The target was a bacterial transcriptional regulator.

Target sequence: MQLLDQNAVATFLTAIGDPIRLQILFVLRGARLNVGEVAAQFKLSRPAISHHLKVLKDAGIVKSEKVGQEVFYWVDKPYIVGELRTLADIPESYIKSDDR

Starting nanobody, numbered sequentially along the chain: QVQLVESGGGLVQAGGSLRLSCAASGLTVSDYPIGWFRQAPGKEREFVAAINWNGLELYADSVKGRFTISRDNSKNTQYLQMNSLKPEDTAVYYCAASREYITSRASYYDYWGQGTQVTVSS

Computed backbone of the complex, before any changes:
């Protein structure tokens, strides 16, 4: 059983527990977009989208790269899969440890 | 082997319309991000438009509202409808496909066509 970083898991779950941020992740599937390109998919201002992207980035869910004066964002798939797998393993370890 | 072949370029007067086609073989257009880039003489190649497998569309600010990207999966072909053309739209237009990401950055596109010339006269 791997050691659980409870602060990272809580930050991760808080970040994806918002309907707008979940839709941003959907937009970013298979995409590398700047803030303007993300905002174009919503009826939200660039600052509002930038705030959501910062929350996702601080949680490790998206990565970013500055290219000239633009910042491009994309999903960190390995990180998300790793966090979800860790969460799934907690219930599975309870099931296995309860065997009689 | 992947091939992308552009067609539909030509000479058109300002305010006119053209439809470019990107016929693909060796890949399925509905499965990959397909984009259009253009290059005018003496300028850097620039992003025009792209469409992802899930229907996400991107447009450069300079063409938004005038250009529409679409695809016909039965013909394995992507289209760029160009309306209200301006002389600054004059360029060689390239179709490009990415293995993974839709993006406005040309460096992430793995497959390129040979280009079709669009000339918009005033």
């Amino acid at each position: 059983m791997q050691l659980l970083d409870q602060n990272a898991v809580a930050t991760f779950l808080t970040a994806i527990g918002d309907p707008i941020r979940l839709q941003i992740l959907f937009v970013l599937r298979g995409a590398r977009l700047n803030v303007g390109e993300v905002a174009a998919q919503f009826k939200l201002s660039r600052p509002a989208i930038s705030h959501h992207l910062k929350v996702l980035k601080d949680a490790g869910i998206v990565k970013s790269e500055k290219v000239g004066q633009e910042v491009f964002y994309w999903v960190d798939k390995p990180y998300i899969v790793g966090e979800l797998r860790t969460l799934a393993d907690i219930p599975e370890s309870y099931i296995k440890s309860d065997d009689r | 082997q992947v091939q992308l072949v552009e067609s539909g370029g030509g000479l058109v007067q300002a305010g006119g319309s053209l439809r470019l086609s990107c016929a693909a073989s060796g890949l399925t257009v509905s499965d990959y991000p397909i984009g259009w880039f253009r290059q005018a003489p003496g300028k850097e190649r620039e992003f025009v438009a792209a469409i992802n497998w899930n229907g996400l569309e991107l447009y450069a600010d300079s063409v938004k509202g005038r250009f529409t990207i679409s695809r016909d999966n039965s013909k394995n072909t992507q289209y760029l409808q160009m309306n209200s053309l301006k002389p600054e739209d004059t360029a060689v237009y390239y179709c490009a496909a990415s293995r993974e990401y839709i993006t406005s950055r040309a460096s992430y596109y793995d497959y390129w066509g040979q280009g079709t010339q669009v000339t918009v006269s005033s």

All structures and binding effects described here are computational predictions, and none was measured in a laboratory.

The first variant changed the binder's asparagine 52 to isoleucine, and its predicted affinity decreased. In the starting design, this CDR2 residue hydrogen bonded to the backbone of the target's Arg29 and Gly30. Isoleucine has no polar side-chain atoms to do that with, which may explain the drop, although the variant could not be placed reliably on the target. The starting design remained the parent sequence, the one on which the next substitution was made.

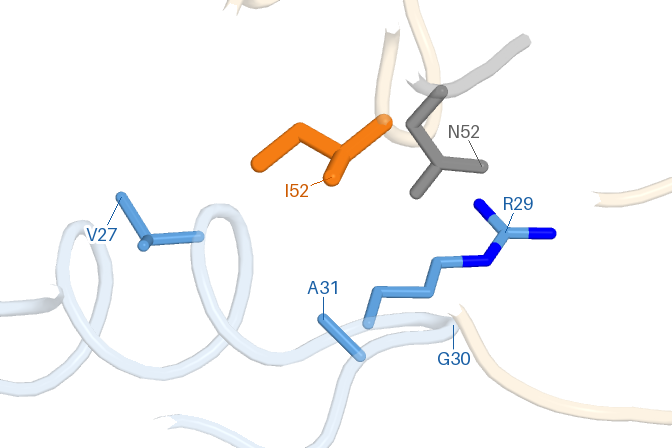
Asparagine 52 to isoleucine near target Val27, Arg29, Gly30 and Ala31, with the old side chain in gray, the new one in orange and target residues in blue. Each close-up shows one of several predicted models, with close polar atoms joined by dashes; only those that persist from model to model count as bonds in the text.

With tyrosine 108 to leucine in CDR3, the complex was predicted to be tighter than that of the parent sequence. Tyr108 had both hydrogen bonded to and lain against the target's Arg32, whereas leucine only grazed it. Those contacts do not explain the gain, but they suggest that the tyrosine's hydrogen bond was dispensable. Leu108 was carried forward.

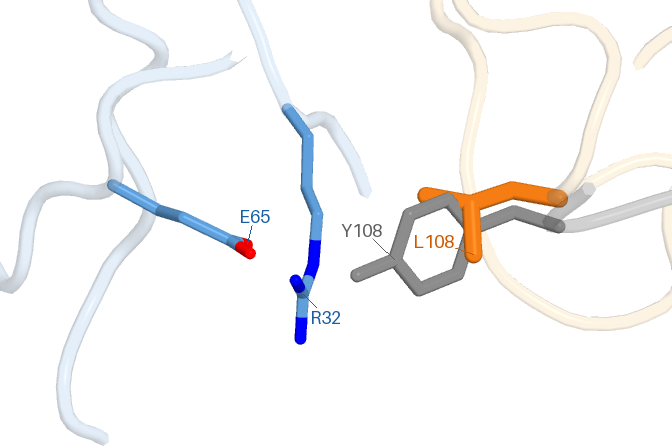
Tyrosine 108 to leucine, with target Arg32 and Glu65.

The variant with tyrosine 101 to leucine, also in CDR3, was predicted to associate far less readily than the parent sequence. Tyr101 had rested on the target loop formed by Gly30, Ala31 and Arg32. Glycine and alanine leave the backbone exposed, and a flat ring can probably cover such a surface better than a branched side chain. The leucine variant had no dependable bound model to test that idea against, and Tyr101 stayed.

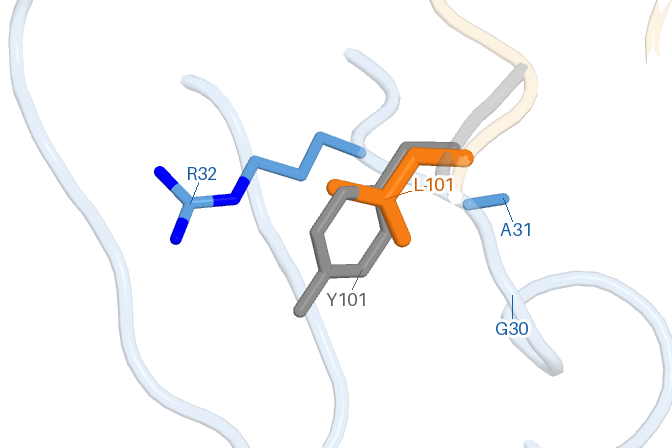
Tyrosine 101 to leucine, with target Gly30, Ala31 and Arg32.

Changing tyrosine 101 to tryptophan left predicted binding about as it was. The larger ring covered the same three loop residues and also reached the target's Trp74. The site evidently had room for a bigger aromatic group, but the extra contact brought no clear benefit, so the parent sequence kept its tyrosine.

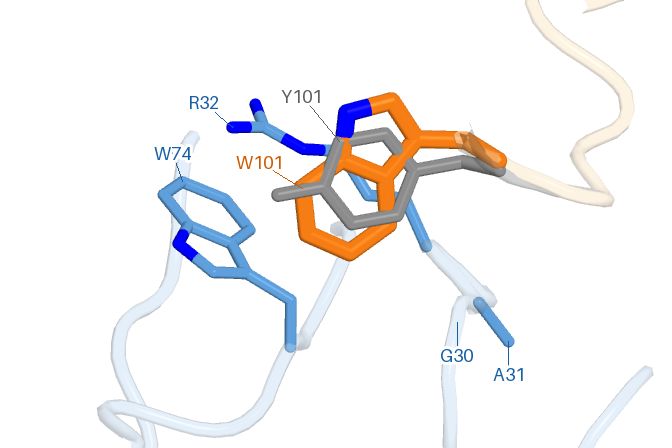
Tyrosine 101 to tryptophan, with target Gly30, Ala31, Arg32 and Trp74.

When the binder carried asparagine 52 to valine, its predicted affinity fell sharply. In the model of the current parent sequence, Asn52 only brushed the target's Arg29 and Gly30, so lost hydrogen bonds may not be the whole story. The valine variant had no trustworthy placement. Like isoleucine, valine is nonpolar and branches close to the main chain, and either property could be awkward beside the target's backbone. It was not kept.

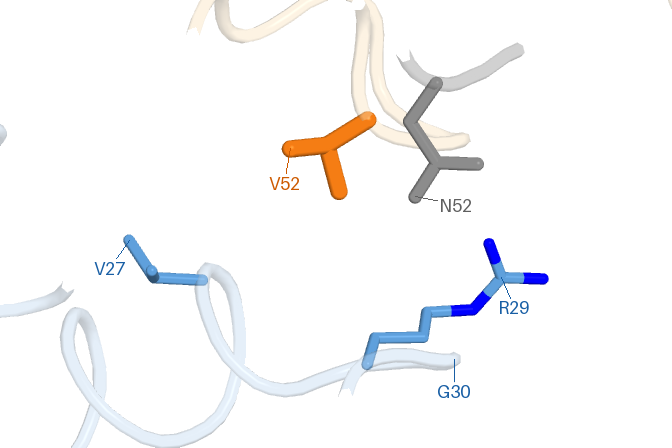
Asparagine 52 to valine, with target Val27, Arg29 and Gly30.

The predicted affinity of the serine 104 to glutamine variant decreased greatly. Ser104, in CDR3, had made a hydrogen bond to Glu37 on a target helix. Glutamine can donate hydrogen bonds too, but its polar group sits farther from the main chain and may have overshot a partner that serine reached comfortably. How this variant would bind remained uncertain, and it was dropped.

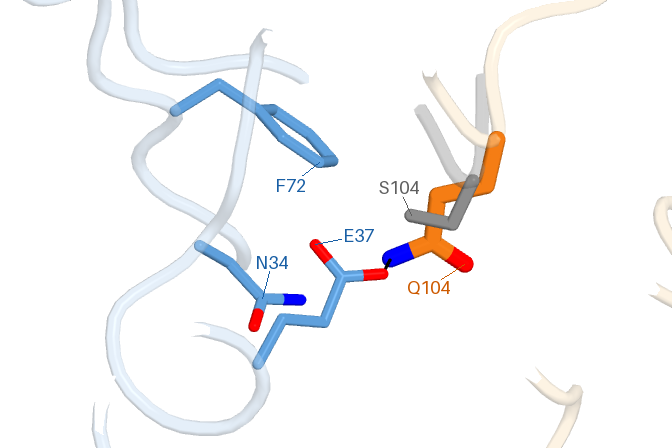
Serine 104 to glutamine, with target Asn34, Glu37 and Phe72.

With serine 104 to phenylalanine, the complex was predicted to be much weaker than that of the parent sequence. This substitution removed the hydroxyl that bonded to the target's Glu37 and added a bulky ring, and again no convincing bound arrangement emerged. Since a polar and a nonpolar replacement both fared badly, their larger size was a plausible common cause. Ser104 was retained.

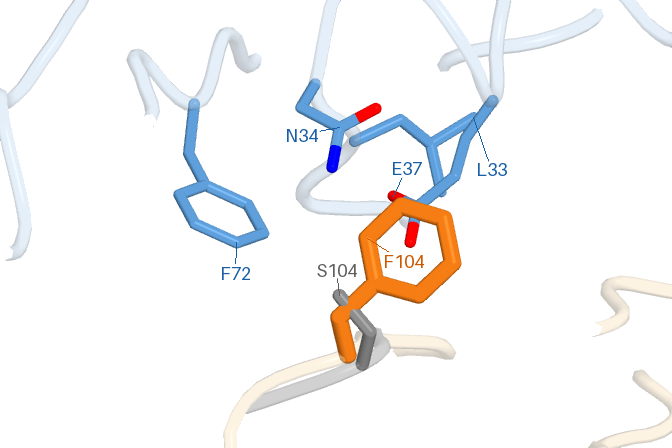
Serine 104 to phenylalanine, with the variant laid onto the earlier design's pose and target Leu33, Asn34, Glu37 and Phe72 drawn.

The tyrosine 101 to phenylalanine variant was predicted to associate about as readily as the parent sequence. Phenylalanine lay over the target's Gly30, Ala31 and Arg32 just as tyrosine had. The two differ only by a hydroxyl, so the ring appeared to be doing the work at this position. With nothing gained, the parent sequence was unchanged.

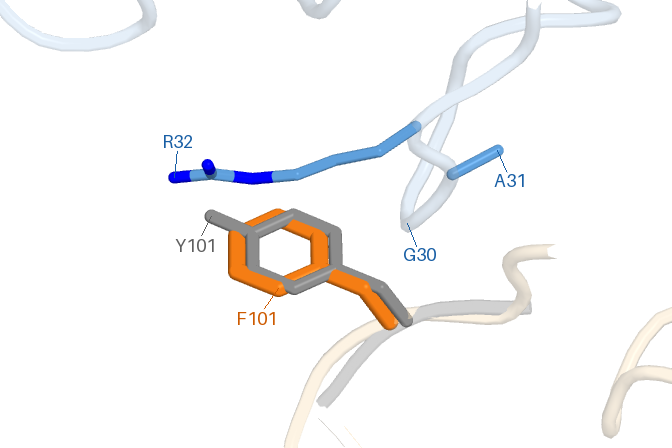
Tyrosine 101 to phenylalanine, with target Gly30, Ala31 and Arg32.

Changing threonine 103 to serine in CDR3 strengthened predicted binding. Both residues hydrogen bonded to the backbone of the target's Arg32 and sat against that residue, so removing the methyl group cost neither contact. The binder's Leu108 now also packed against Arg32. One reading is that the smaller side chain let CDR3 settle more closely around the arginine. Ser103 joined Leu108 in the parent sequence.

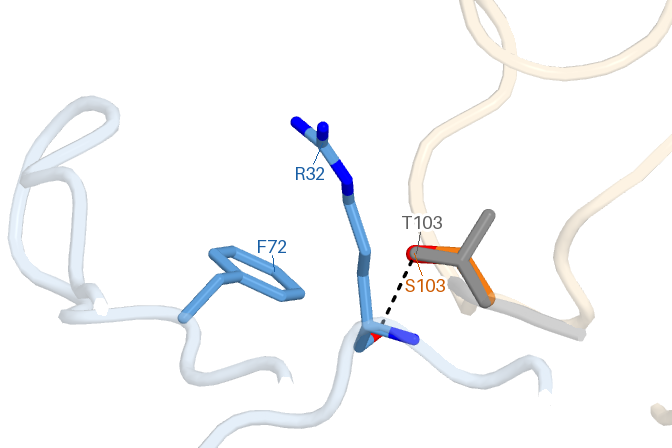
Threonine 103 to serine, with target Arg32 and Phe72.

When the binder carried asparagine 54 to alanine in CDR2, its predicted affinity fell. Old and new side chains alike made only glancing contact with the target's Arg29. Elsewhere, the binder's Glu100 gained a salt bridge to target Lys77, and its Tyr101 reached target Trp74. The contacts therefore did not account for the loss. Asparagine often supports tight turns, so an effect on the shape of CDR2 was possible. Asn54 stayed.

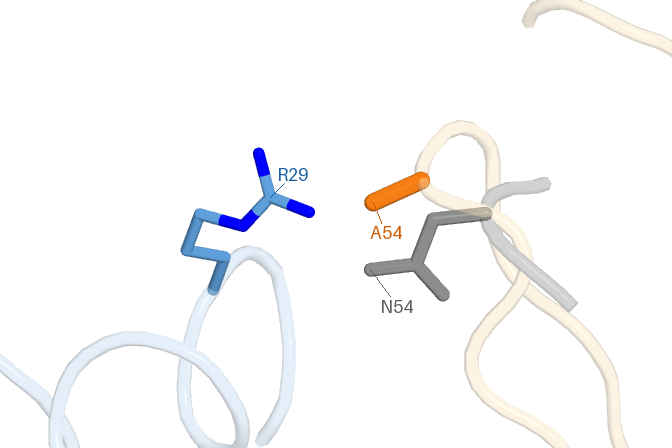
Asparagine 54 to alanine, with target Arg29.

The predicted affinity of the isoleucine 34 to methionine variant was essentially maintained. Neither side chain at this CDR1 position made a consistent contact with the target. Exchanging one hydrophobic residue for another away from the interface apparently mattered little, and the substitution was not adopted.

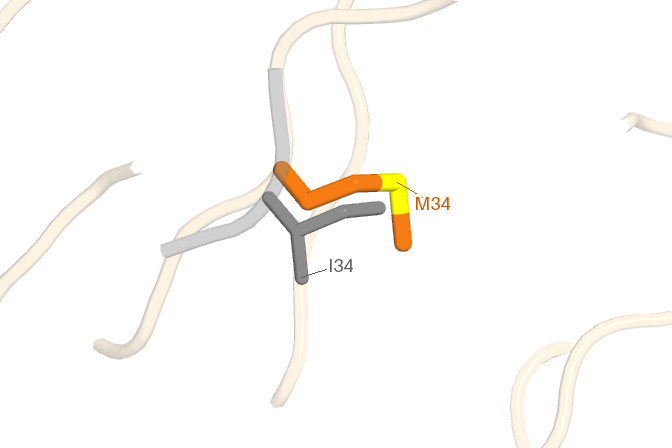
Isoleucine 34 to methionine, with no target residue close enough to be drawn.

With leucine 56 to threonine in CDR2, the complex was predicted to be far less tight than that of the parent sequence. Leu56 had leaned on the target's helical Gln41, while threonine scarcely reached it. Glutamine has a polar tip, but its methylene groups offer a surface for nonpolar packing, which the shorter, more polar threonine probably could not use as well. Leucine was kept.

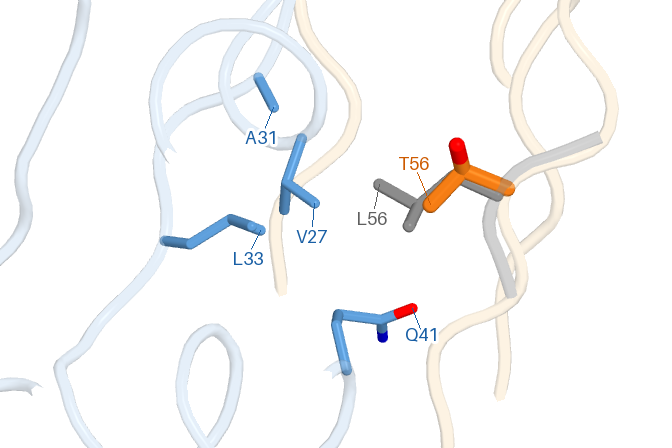
Leucine 56 to threonine, with target Val27, Ala31, Leu33 and Gln41.

The variant with leucine 58 to phenylalanine, in the same loop, was predicted to associate less readily than the parent sequence. The ring preserved the leucine's contact with target Leu33 and added one with Gln41. However, the binder's Leu56 lost Gln41 and instead met target Phe26, where the binder's Asn54 also gained packing and a hydrogen bond to the backbone. The ring seemed to displace its neighbor and shift CDR2 into a less favorable arrangement despite the new contacts. Leu58 remained.

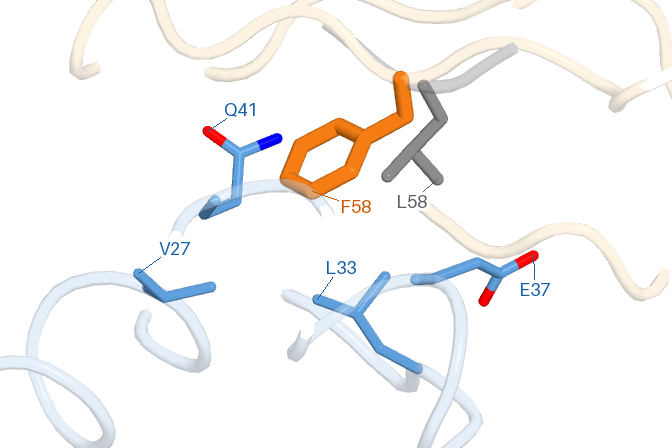
Leucine 58 to phenylalanine, with target Val27, Leu33, Glu37 and Gln41.

Changing asparagine 52 to aspartate weakened predicted binding. In this parent sequence, Asn52 hydrogen bonded to the backbone of the target's Gly30, whereas aspartate held no lasting contact. The two have nearly the same shape, but aspartate lacks the amide NH2 that can donate to a backbone carbonyl, a likely reason for the difference. A new hydrogen bond from the binder's Asn54 to target Arg29 did not compensate, and the variant was set aside.

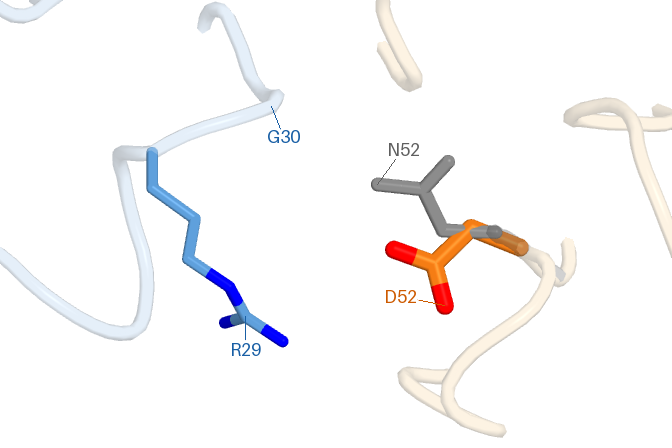
Asparagine 52 to aspartate, with target Arg29 and Gly30.

When the binder carried asparagine 52 to serine, its predicted affinity fell. The hydrogen bond to the target's Gly30 gave way to a faint touch, and the backbone hydrogen bond from the binder's Glu57 to target Gln41 disappeared. The binder's Trp53, Glu100 and Tyr101 gained contacts with target Gly30, Lys77 and Arg29, respectively, without making up the deficit. Serine can donate a hydrogen bond but was probably too short here. Taken together, the replacements suggested that asparagine's reach and its amide both mattered, and it was retained.

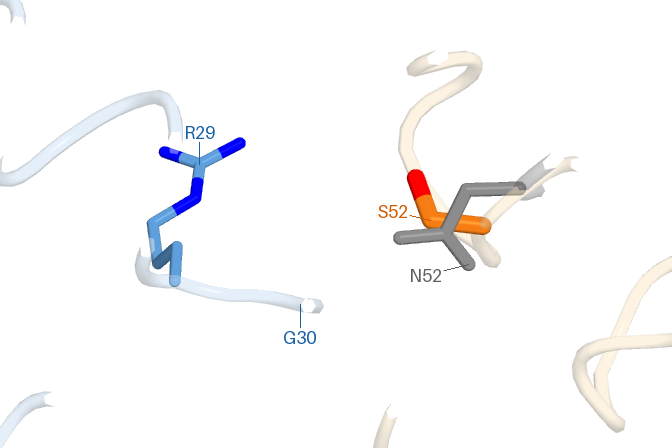
Asparagine 52 to serine, with target Arg29 and Gly30.

The predicted affinity of the tyrosine 101 to methionine variant decreased sharply. Methionine kept the tyrosine's contacts with target Gly30, Ala31 and Arg32 and added Trp74, exactly the partners that tryptophan had used, so the contacts alone did not explain the result. With three aromatic residues tolerated and both leucine and methionine heavily penalized, the likeliest requirement was a flat, rigid ring. Tyr101 stayed in the parent sequence.

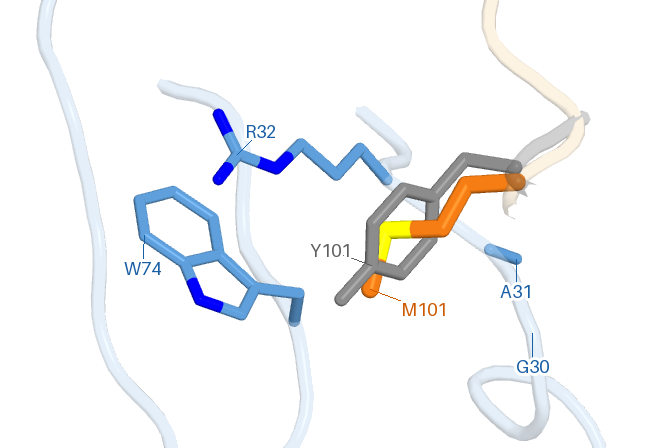
Tyrosine 101 to methionine, with target Gly30, Ala31, Arg32 and Trp74.

With arginine 105 to leucine in CDR3, the complex was predicted to be tighter than that of the parent sequence. Arg105 had packed against the target's Val67 and Phe72 and formed a salt bridge with Glu65, but it also brought a positive charge close to target Arg32. Leucine kept the packing and gave up both charge interactions. Relief from repulsion, along with a better match to the nonpolar patch, probably outweighed the lost salt bridge. Leu105 was carried forward.

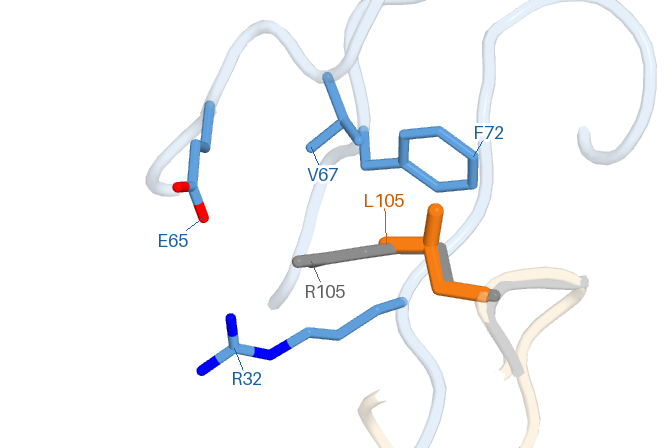
Arginine 105 to leucine, with target Arg32, Glu65, Val67 and Phe72.

The leucine 56 to asparagine variant was predicted to associate less readily than the parent sequence. Leu56 had been nestled against the target's Val27 and Gln41, and asparagine kept no stable contact. Hydrogen bonds from the binder's Asn52 to the backbone of target Arg29, and from the backbone of its Glu57 to target Gln41, were also lost, although its Leu58 gained contact with target Glu37. As with threonine, a more polar residue seemed unable to replace the leucine's packing, which may help seat CDR2. The substitution was not kept.

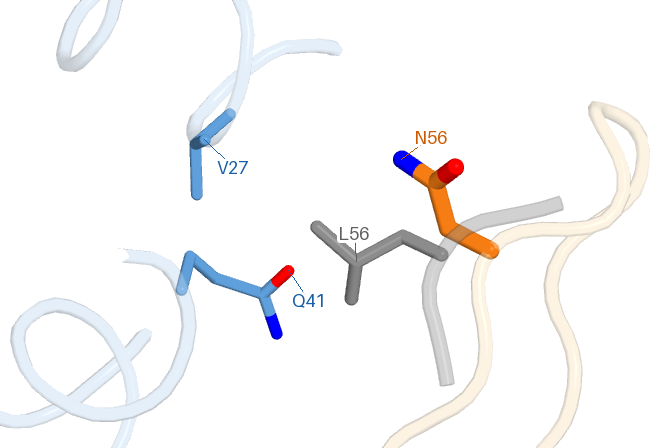
Leucine 56 to asparagine, with target Val27 and Gln41.

The best design overall combined threonine 103 to serine, arginine 105 to leucine and tyrosine 108 to leucine. It was predicted to bind far better than the starting nanobody, with moderate confidence in the modelled interface.

Final sequence: QVQLVESGGGLVQAGGSLRLSCAASGLTVSDYPIGWFRQAPGKEREFVAAINWNGLELYADSVKGRFTISRDNSKNTQYLQMNSLKPEDTAVYYCAASREYISSLASLYDYWGQGTQVTVSS

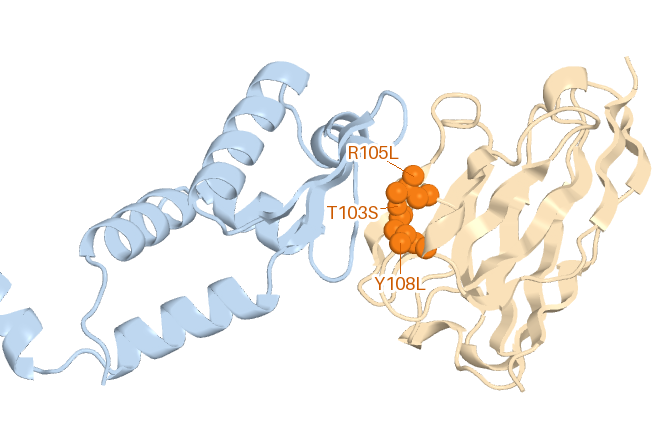
The whole final complex, with the target in pale blue, the binder in pale orange and the side chains that differ from the start as orange spheres.

The predictions favored a binder that gripped the target's Arg29 to Arg32 loop largely through its backbone. In CDR3, that meant an aromatic ring at 101, main-chain hydrogen bonds from Ile102 to target Gly30 and Arg32, and serine at 103 bonding to the Arg32 backbone. They also favored a small hydroxyl side chain at 104 for target Glu37, leucine at 105 on target Val67 and Phe72, and leucine at 108 against target Arg32.

In CDR2, the predictions preferred asparagine at 52 for the backbone of target Arg29 and Gly30, with Asn54 retained nearby. Leucines suited 56, against target Val27 and Gln41, and 58, against target Leu33. Trp53 on target Arg29 and the Glu57 backbone bond to target Gln41 completed the modelled interface, though neither position was varied, nor was 102.

The predictions argued against nonaromatic residues at 101, larger side chains at 104, a ring at 58, polar residues at 56, every tested replacement of Asn52 and, probably, positive charge beside the target's Arg32. Several variants gained contacts while losing predicted affinity, so side chains that fit the existing arrangement were a better guide than added contacts alone.